# Side-chain swaps in a nanobody against a DUF4398 protein

The starting design was a nanobody (VHH) directed at a DUF4398 domain-containing protein from Methylococcaceae. Every structure and effect described here was predicted by computation, and none was checked by experiment.

Target sequence: MKSTIKIIALLALTNLSLPVFAEATGEAQVRAAAEGTVTKIEEAIGLLEKSADKEAIATALAEARQLQKEFRYERTERQRQRASGKLRQASDEFEKGDKAAAEATLKASLETYKEMLKIYKDAH

Starting design: QVQLVESGGGLVQPGGSLRLSCAASGFTSFTRSFDILGWFRQAPGQGLEAVAAIITSSGRTYYADSVKGRFTISRDNSKNTLYLQMNSLRAEDTAVYYCAAAKGTLGSRPGVPDYWGQGTLVTVSS

Predicted structure:
Amino acid sequence: MKSTIKIIALLALTNLSLPVFAEATGEAQVRAAAEGTVTKIEEAIGLLEKSADKEAIATALAEARQLQKEFRYERTERQRQRASGKLRQASDEFEKGDKAAAEATLKASLETYKEMLKIYKDAH
Amino acid sequence: QVQLVESGGGLVQPGGSLRLSCAASGFTSFTRSFDILGWFRQAPGQGLEAVAAIITSSGRTYYADSVKGRFTISRDNSKNTLYLQMNSLRAEDTAVYYCAAAKGTLGSRPGVPDYWGQGTLVTVSS
């Protein structure tokens, strides 16, 4: 048992390529990023509607902005760039104290990410 | 604590078939609890080769070129079991076969599963 784990860990440290599993991992990671982006934006909107702690809202927004960077799909890359611009805009609006503008901008961004997710799911 | 256990290995003649099974303890929903399930093999004196993988959310499958058309990865969620159906076996398929599982979380190293079985030996010989 421990010998098998040590052998596999050693192979990982030597950077051996495992292309079949790496391809599957890449697709699963893109899907997780896509779904996580939608979830975190929904979380941020919910926190805004409850007038929750400013740091909690900023954290949810930062996580969404990081996750969407990994939502890479050729057919939706232009949509991702536009939607990520709206996430940045919403963050700026929130920092200026314009909660209503931030919420509206987040909802528009969310709609685009949901469209992207549907396109991704239909193709995969 | 997750423990993966392979079964179904053995001695088979070239052209024959075997079905490998992989079961897990410590999860109520093994075949749905991970993002990726896969089979790996290591032939005597060789490195580790990824043979097949399945993405649990979509059912999408991937195969090494050396086994395409001969091997089929599948799962049965009701039995919490991952399978590898191996047909038209060749001497070069002789190896220890490992099942493996991974979460597809960001930051995970691609191509390296988080959980591994102990392996089952498949020998293809005349």

Residues are numbered sequentially along each chain, without an antibody numbering scheme.

The nanobody lay against a largely helical stretch of the target. Binder residues I36, F40, A53, A102 and P113 gathered around the ring of target F21, while the framework also met target L11 and L18. CDR2 reached target E23, A24, E27 and R31. CDR3 made backbone hydrogen bonds to target Q29 and rested against target A22, A33 and E70. This design was the first lead, and each variant was built on the current lead and compared with it.

## 1. I to Q at position 36

Swapping I to Q at position 36, in CDR1, was predicted to weaken binding. The isoleucine had lain against target F21, A24, T25 and A28, a mostly nonpolar patch. The variant could not be placed reliably, but a polar amide was probably a poor substitute for hydrocarbon on such a surface. I36 was kept.

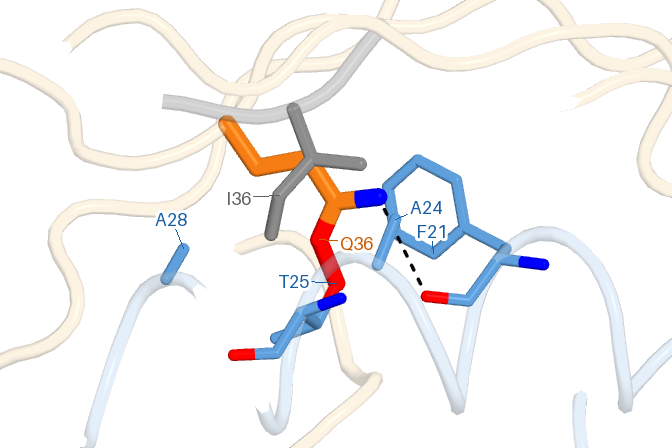
I to Q at binder position 36, with the old side chain in gray, the new one in orange, and target F21, A24, T25 and A28 in blue. Only one of the repeated predictions is pictured each time, with dashes for its possible hydrogen bonds; only those that persist from model to model count as bonds in the text.

## 2. R to W at position 60

With R to W at position 60, in CDR2, the nanobody was predicted to bind more weakly. The arginine had formed a salt bridge with target E27, which uncharged tryptophan cannot replace. That loss was a plausible cause, although the variant's pose was too uncertain to show it. The current lead stood.

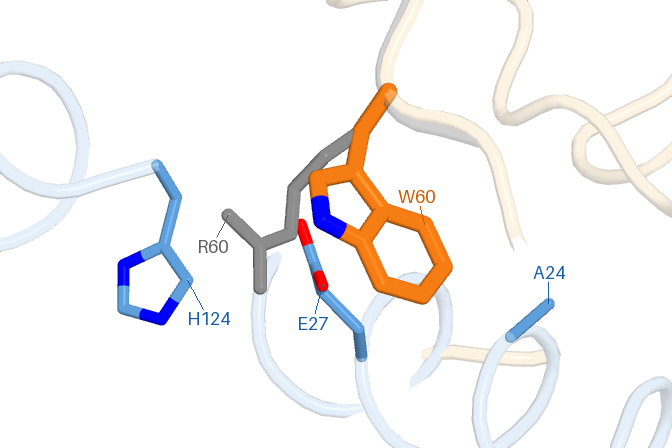
R to W at binder position 60, with the variant laid onto the earlier pose beside target A24, E27 and H124.

## 3. A to F at position 102

The CDR3 swap A to F at position 102 was predicted to be damaging. Alanine had set its methyl group against target F21, among several other binder side chains. No dependable pose emerged for the variant, and a second ring may simply have been too bulky for that cluster. Alanine stayed.

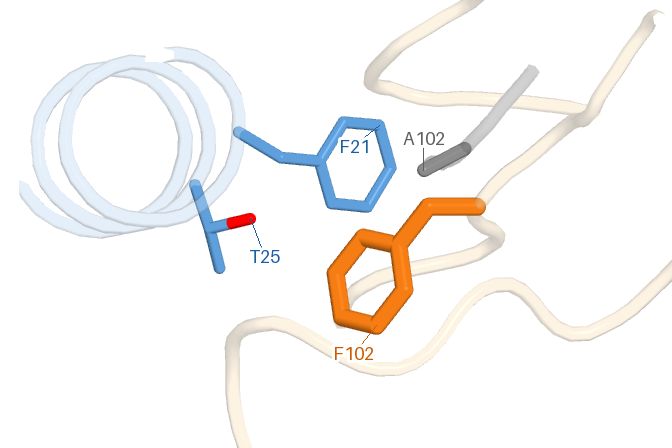
A to F at binder position 102, with target F21 and T25.

## 4. S to R at position 58

Predicted binding was weaker after S to R at position 58, in CDR2. The serine had only grazed target E27, R31 and H124, and the arginine's contacts could not be established. A long, charged side chain may have been hard to accommodate among these polar neighbours. The swap was dropped.

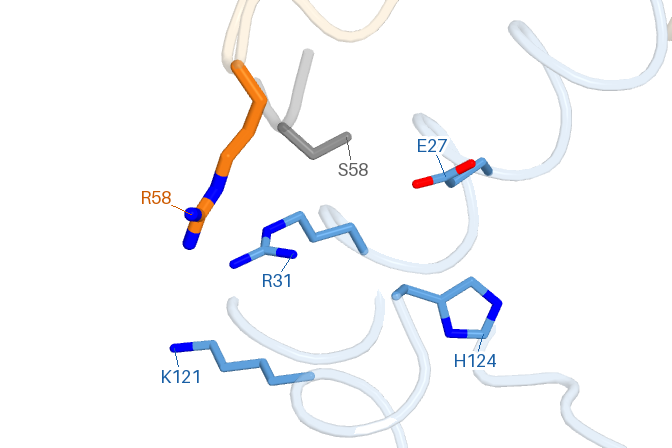
S to R at binder position 58, with target E27, R31, K121 and H124.

## 5. T to V at position 105

The variant carrying T to V at position 105, in CDR3, was predicted to bind more tightly. Valine has nearly the shape of threonine, with a methyl group in place of the hydroxyl. The backbone hydrogen bond to target Q29 survived, and the valine added packing against target A28 and Q29, which probably helped.

Elsewhere, binder R60 gained packing against target E27, and binder L106 exchanged its contact with target E70 for one with A32. This variant became the current lead.

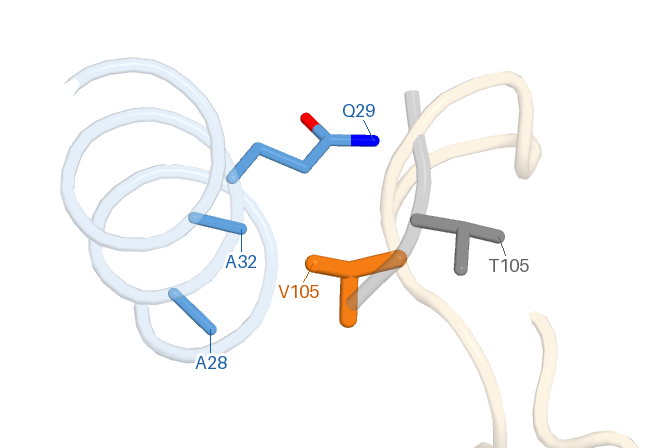
T to V at binder position 105, with target A28, Q29 and A32.

## 6. Y to L at position 62, G to V at position 104, R to I at position 109

Together, Y to L at position 62, G to V at position 104 and R to I at position 109 gave stronger predicted binding. In CDR2, L62 still covered target E23 and A24 but lacked the tyrosine's hydrogen bond to target E27. In CDR3, V104 settled against target A28 and Q29, where glycine had made no lasting contact. Binder R109 had brushed target N15, whereas I109 had no regular partner.

The pose shifted as well. Binder S108 gained a hydrogen bond to target Q29, and binder V105 lost its packing against target A28 and Q29. The new valine may have filled useful space, but no single swap could be credited. All three were carried forward.

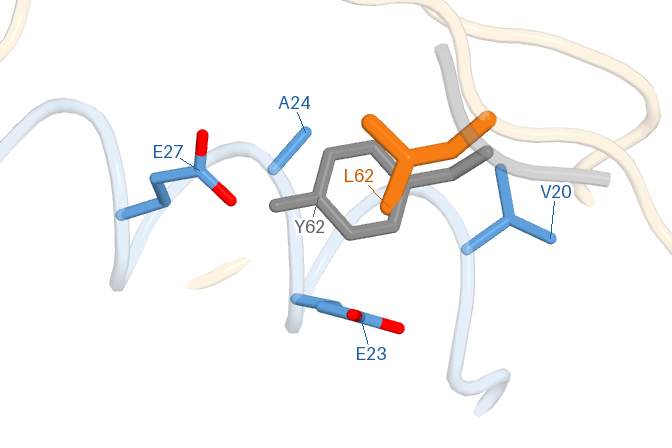
Y to L at binder position 62, with target V20, E23, A24 and E27.

## 7. L to I at position 106

Changing L to I at position 106, in CDR3, was predicted to be advantageous. In the current lead, the leucine had only a glancing contact with target L67. Isoleucine fitted against target A32, A33, L67 and E70. The two side chains have the same size and similar hydrophobicity, so the gain probably came from shape, since isoleucine branches closer to the backbone. I106 joined the current lead.

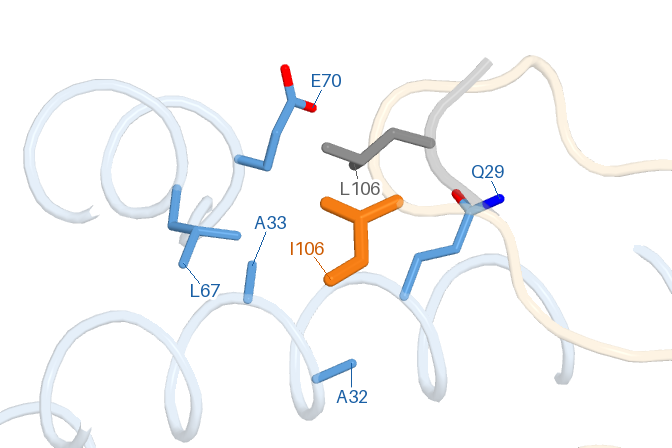
L to I at binder position 106, with target Q29, A32, A33, L67 and E70.

## 8. S to D at position 58

After S to D at position 58, predicted binding was much weaker. This CDR2 serine had lightly touched target R31, so an aspartate might have formed a salt bridge, yet the variant gave no trustworthy pose. With arginine also unfavorable here, the position seemed to prefer a small, neutral residue to a charge of either sign. The serine's slight contact did not explain the size of the loss. S58 remained.

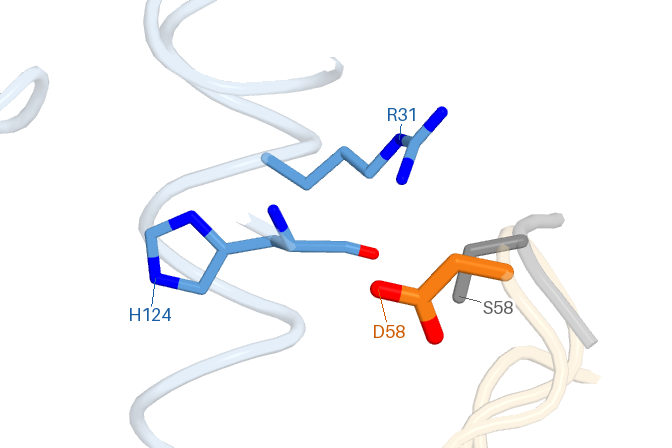
S to D at binder position 58, with target R31 and H124.

## 9. I to R at position 55

The CDR2 swap I to R at position 55 was predicted to be severely damaging. Isoleucine had pressed against target A24, E27 and A28. Where the arginine would sit was unresolved. Despite the nearby glutamate, a long, charged side chain probably suited the two alanines far less well than compact hydrocarbon did. The current lead was unchanged.

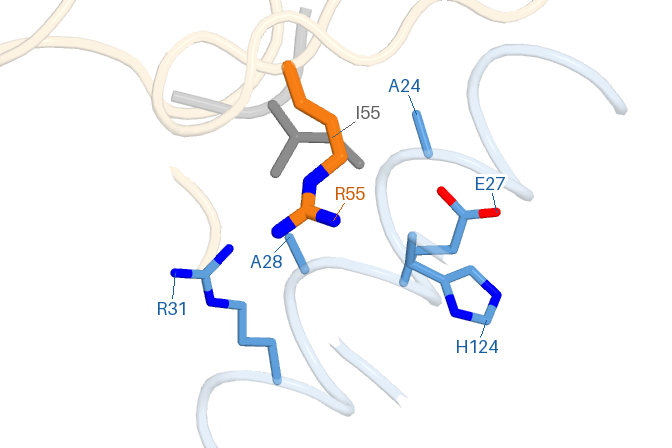
I to R at binder position 55, with target A24, E27, A28, R31 and H124.

## 10. I to A at position 36, L to Y at position 62, I to L at position 106

A variant combining I to A at position 36, L to Y at position 62 and I to L at position 106 was predicted to bind more weakly. Binder A36 still touched target F21 but no longer reached A24, T25 or A28. The restored Y62 kept the packing against target E23 and A24 and recovered its hydrogen bond to E27. The restored L106 met target Q29 and A33, giving up A32, L67 and E70.

Binder G111 also gained a backbone hydrogen bond to target T25, while binder R60 lost contact with target H124. The lost packing appeared to outweigh the added hydrogen bonds, although the effects of the swaps could not be separated. None was kept.

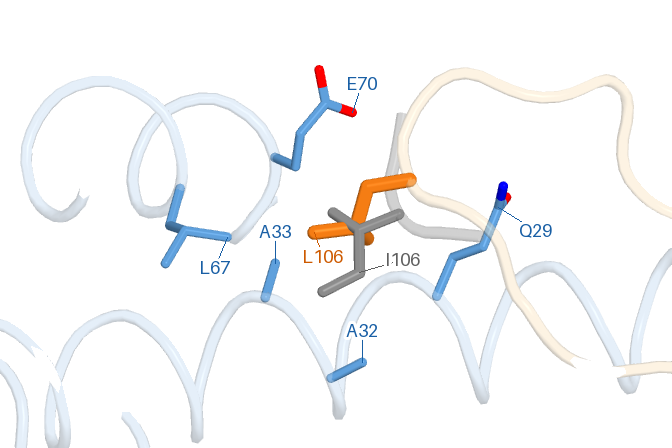
I to L at binder position 106, with target Q29, A32, A33, L67 and E70.

## 11. I to E at position 55

Weaker predicted binding followed I to E at position 55. Glutamate retained the isoleucine's contact with target A28 but lost those with A24 and E27. In CDR3, G111 gained a backbone hydrogen bond to target T25, and S108 lost one to target Q29. Repulsion from target E27 may have contributed, but arginine had fared badly here too, so a need for nonpolar packing better accounted for both variants. I55 was retained.

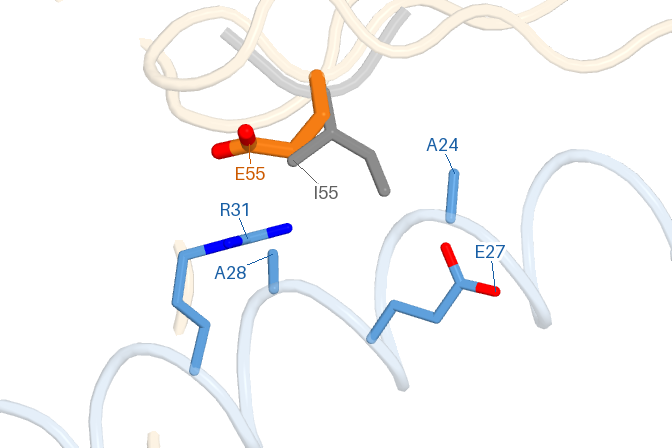
I to E at binder position 55, with target A24, E27, A28 and R31.

## 12. F to S at position 30, K to R at position 103, V to E at position 112

With F to S at position 30, K to R at position 103 and V to E at position 112, the nanobody was predicted to bind more tightly. Positions 30, in CDR1, and 103, in CDR3, made no persistent target contact before or after. Further along CDR3, E112 lay against target L13, where valine had lacked a steady partner. Binder S58 also came to rest on target R31.

A glutamate can pack against leucine through its methylene groups, but the contacts did not reveal which swap mattered. All three passed into the current lead.

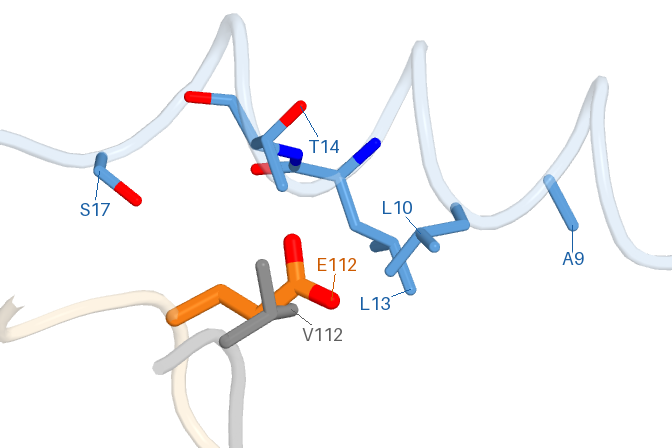
V to E at binder position 112, with target A9, L10, L13, T14 and S17.

## 13. R to Y at position 60

Swapping R to Y at position 60 made predicted binding far weaker. Tyrosine preserved the packing against target E27 and H124, but the salt bridge to E27 was gone. Taken with the tryptophan variant, this suggested that the arginine's charge mattered and that an aromatic surface could not make up for it. R60 stayed.

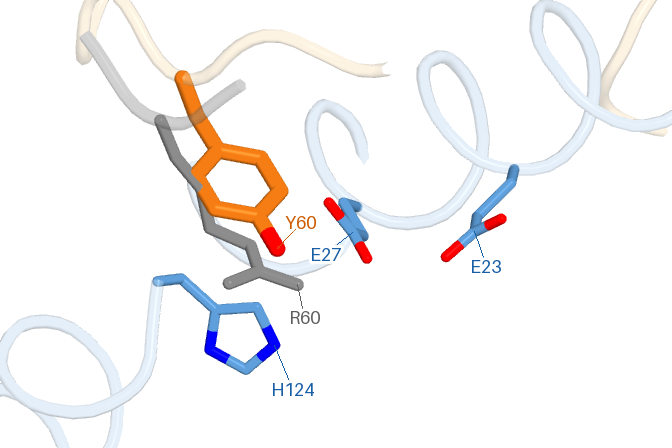
R to Y at binder position 60, with target E23, E27 and H124.

## 14. S to Y at position 108

In CDR3, S to Y at position 108 was predicted to be highly damaging. Serine had made a hydrogen bond to target Q29, whereas tyrosine found no stable contact. The pose moved, separating binder S58 from target R31 and binder R60 from target H124, and breaking the backbone hydrogen bond from binder V105 to target Q29. The large ring probably disturbed the loop, with effects that spread to CDR2. The swap was discarded.

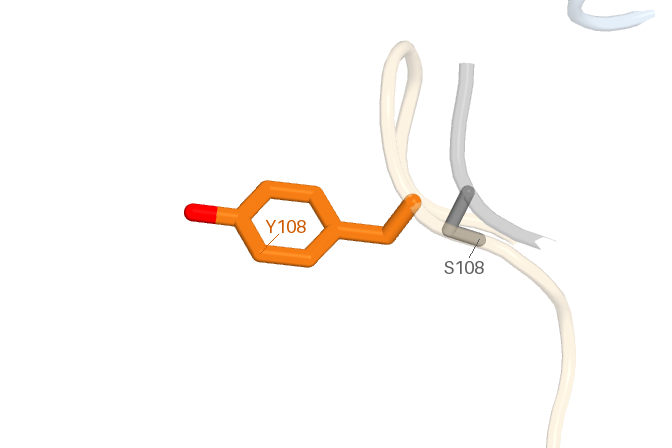
S to Y at binder position 108, with the old binder laid onto the new pose and no target residue near enough to draw.

## 15. V to T at position 105

The reversal V to T at position 105 was predicted to weaken binding greatly. Both residues made the backbone hydrogen bond to target Q29, so the local contacts did not explain the result. The losses lay elsewhere: binder I55 left target A28, binder S58 left target R31, and binder S108 lost its hydrogen bond to target Q29. Valine had now been preferred in two settings, perhaps because it helped to seat CDR3 even when it did not pack directly against the target. V105 was kept.

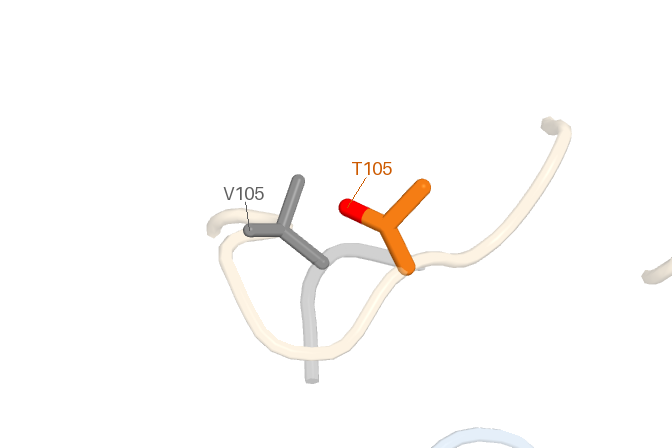
V to T at binder position 105, with no target residue close enough to be shown.

## The final design and what the target favored

The best design overall was variant 12, which had a confidently modelled interface and was predicted to bind far more tightly than the start. Its new residues were S30, L62, R103, V104, V105, I106, I109 and E112.

Final design: QVQLVESGGGLVQPGGSLRLSCAASGFTSSTRSFDILGWFRQAPGQGLEAVAAIITSSGRTLYADSVKGRFTISRDNSKNTLYLQMNSLRAEDTAVYYCAAARVVIGSIPGEPDYWGQGTLVTVSS

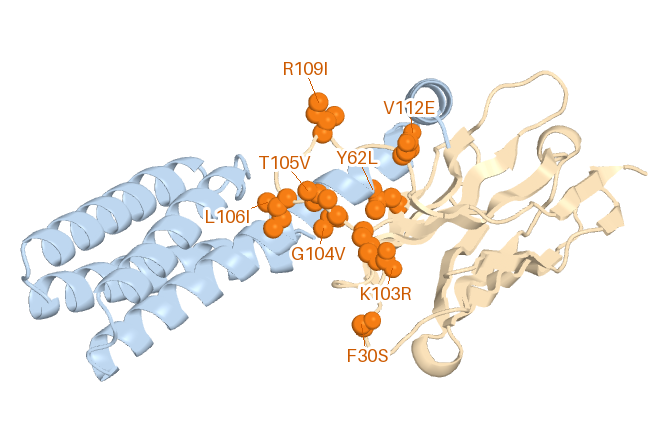
The final complex, with the target in pale blue, the binder in pale orange, and side chains that differ from the start as orange spheres.

The predictions favored a close nonpolar fit along the target helix. Binder I36, F40, A53, A102 and P113 surrounded target F21, while I36 and I55 covered target A24 and A28. In CDR3, nonpolar side chains that branch near the backbone were preferred: valine at 105, and isoleucine at 106 against target A32, A33, L67 and E70. Binder L62, V104 and E112 also touched the target, although their individual value was not isolated.

Around this core, the predictions favored a positive charge at binder position 60 to pair with target E27, a small hydrogen-bonding residue at 108 for target Q29, and a small, neutral one at 58 beside target R31. They argued against a polar side chain at binder position 36, a charge of either sign at 55 or 58, threonine at 105, and aromatic rings at 60, 102 or 108.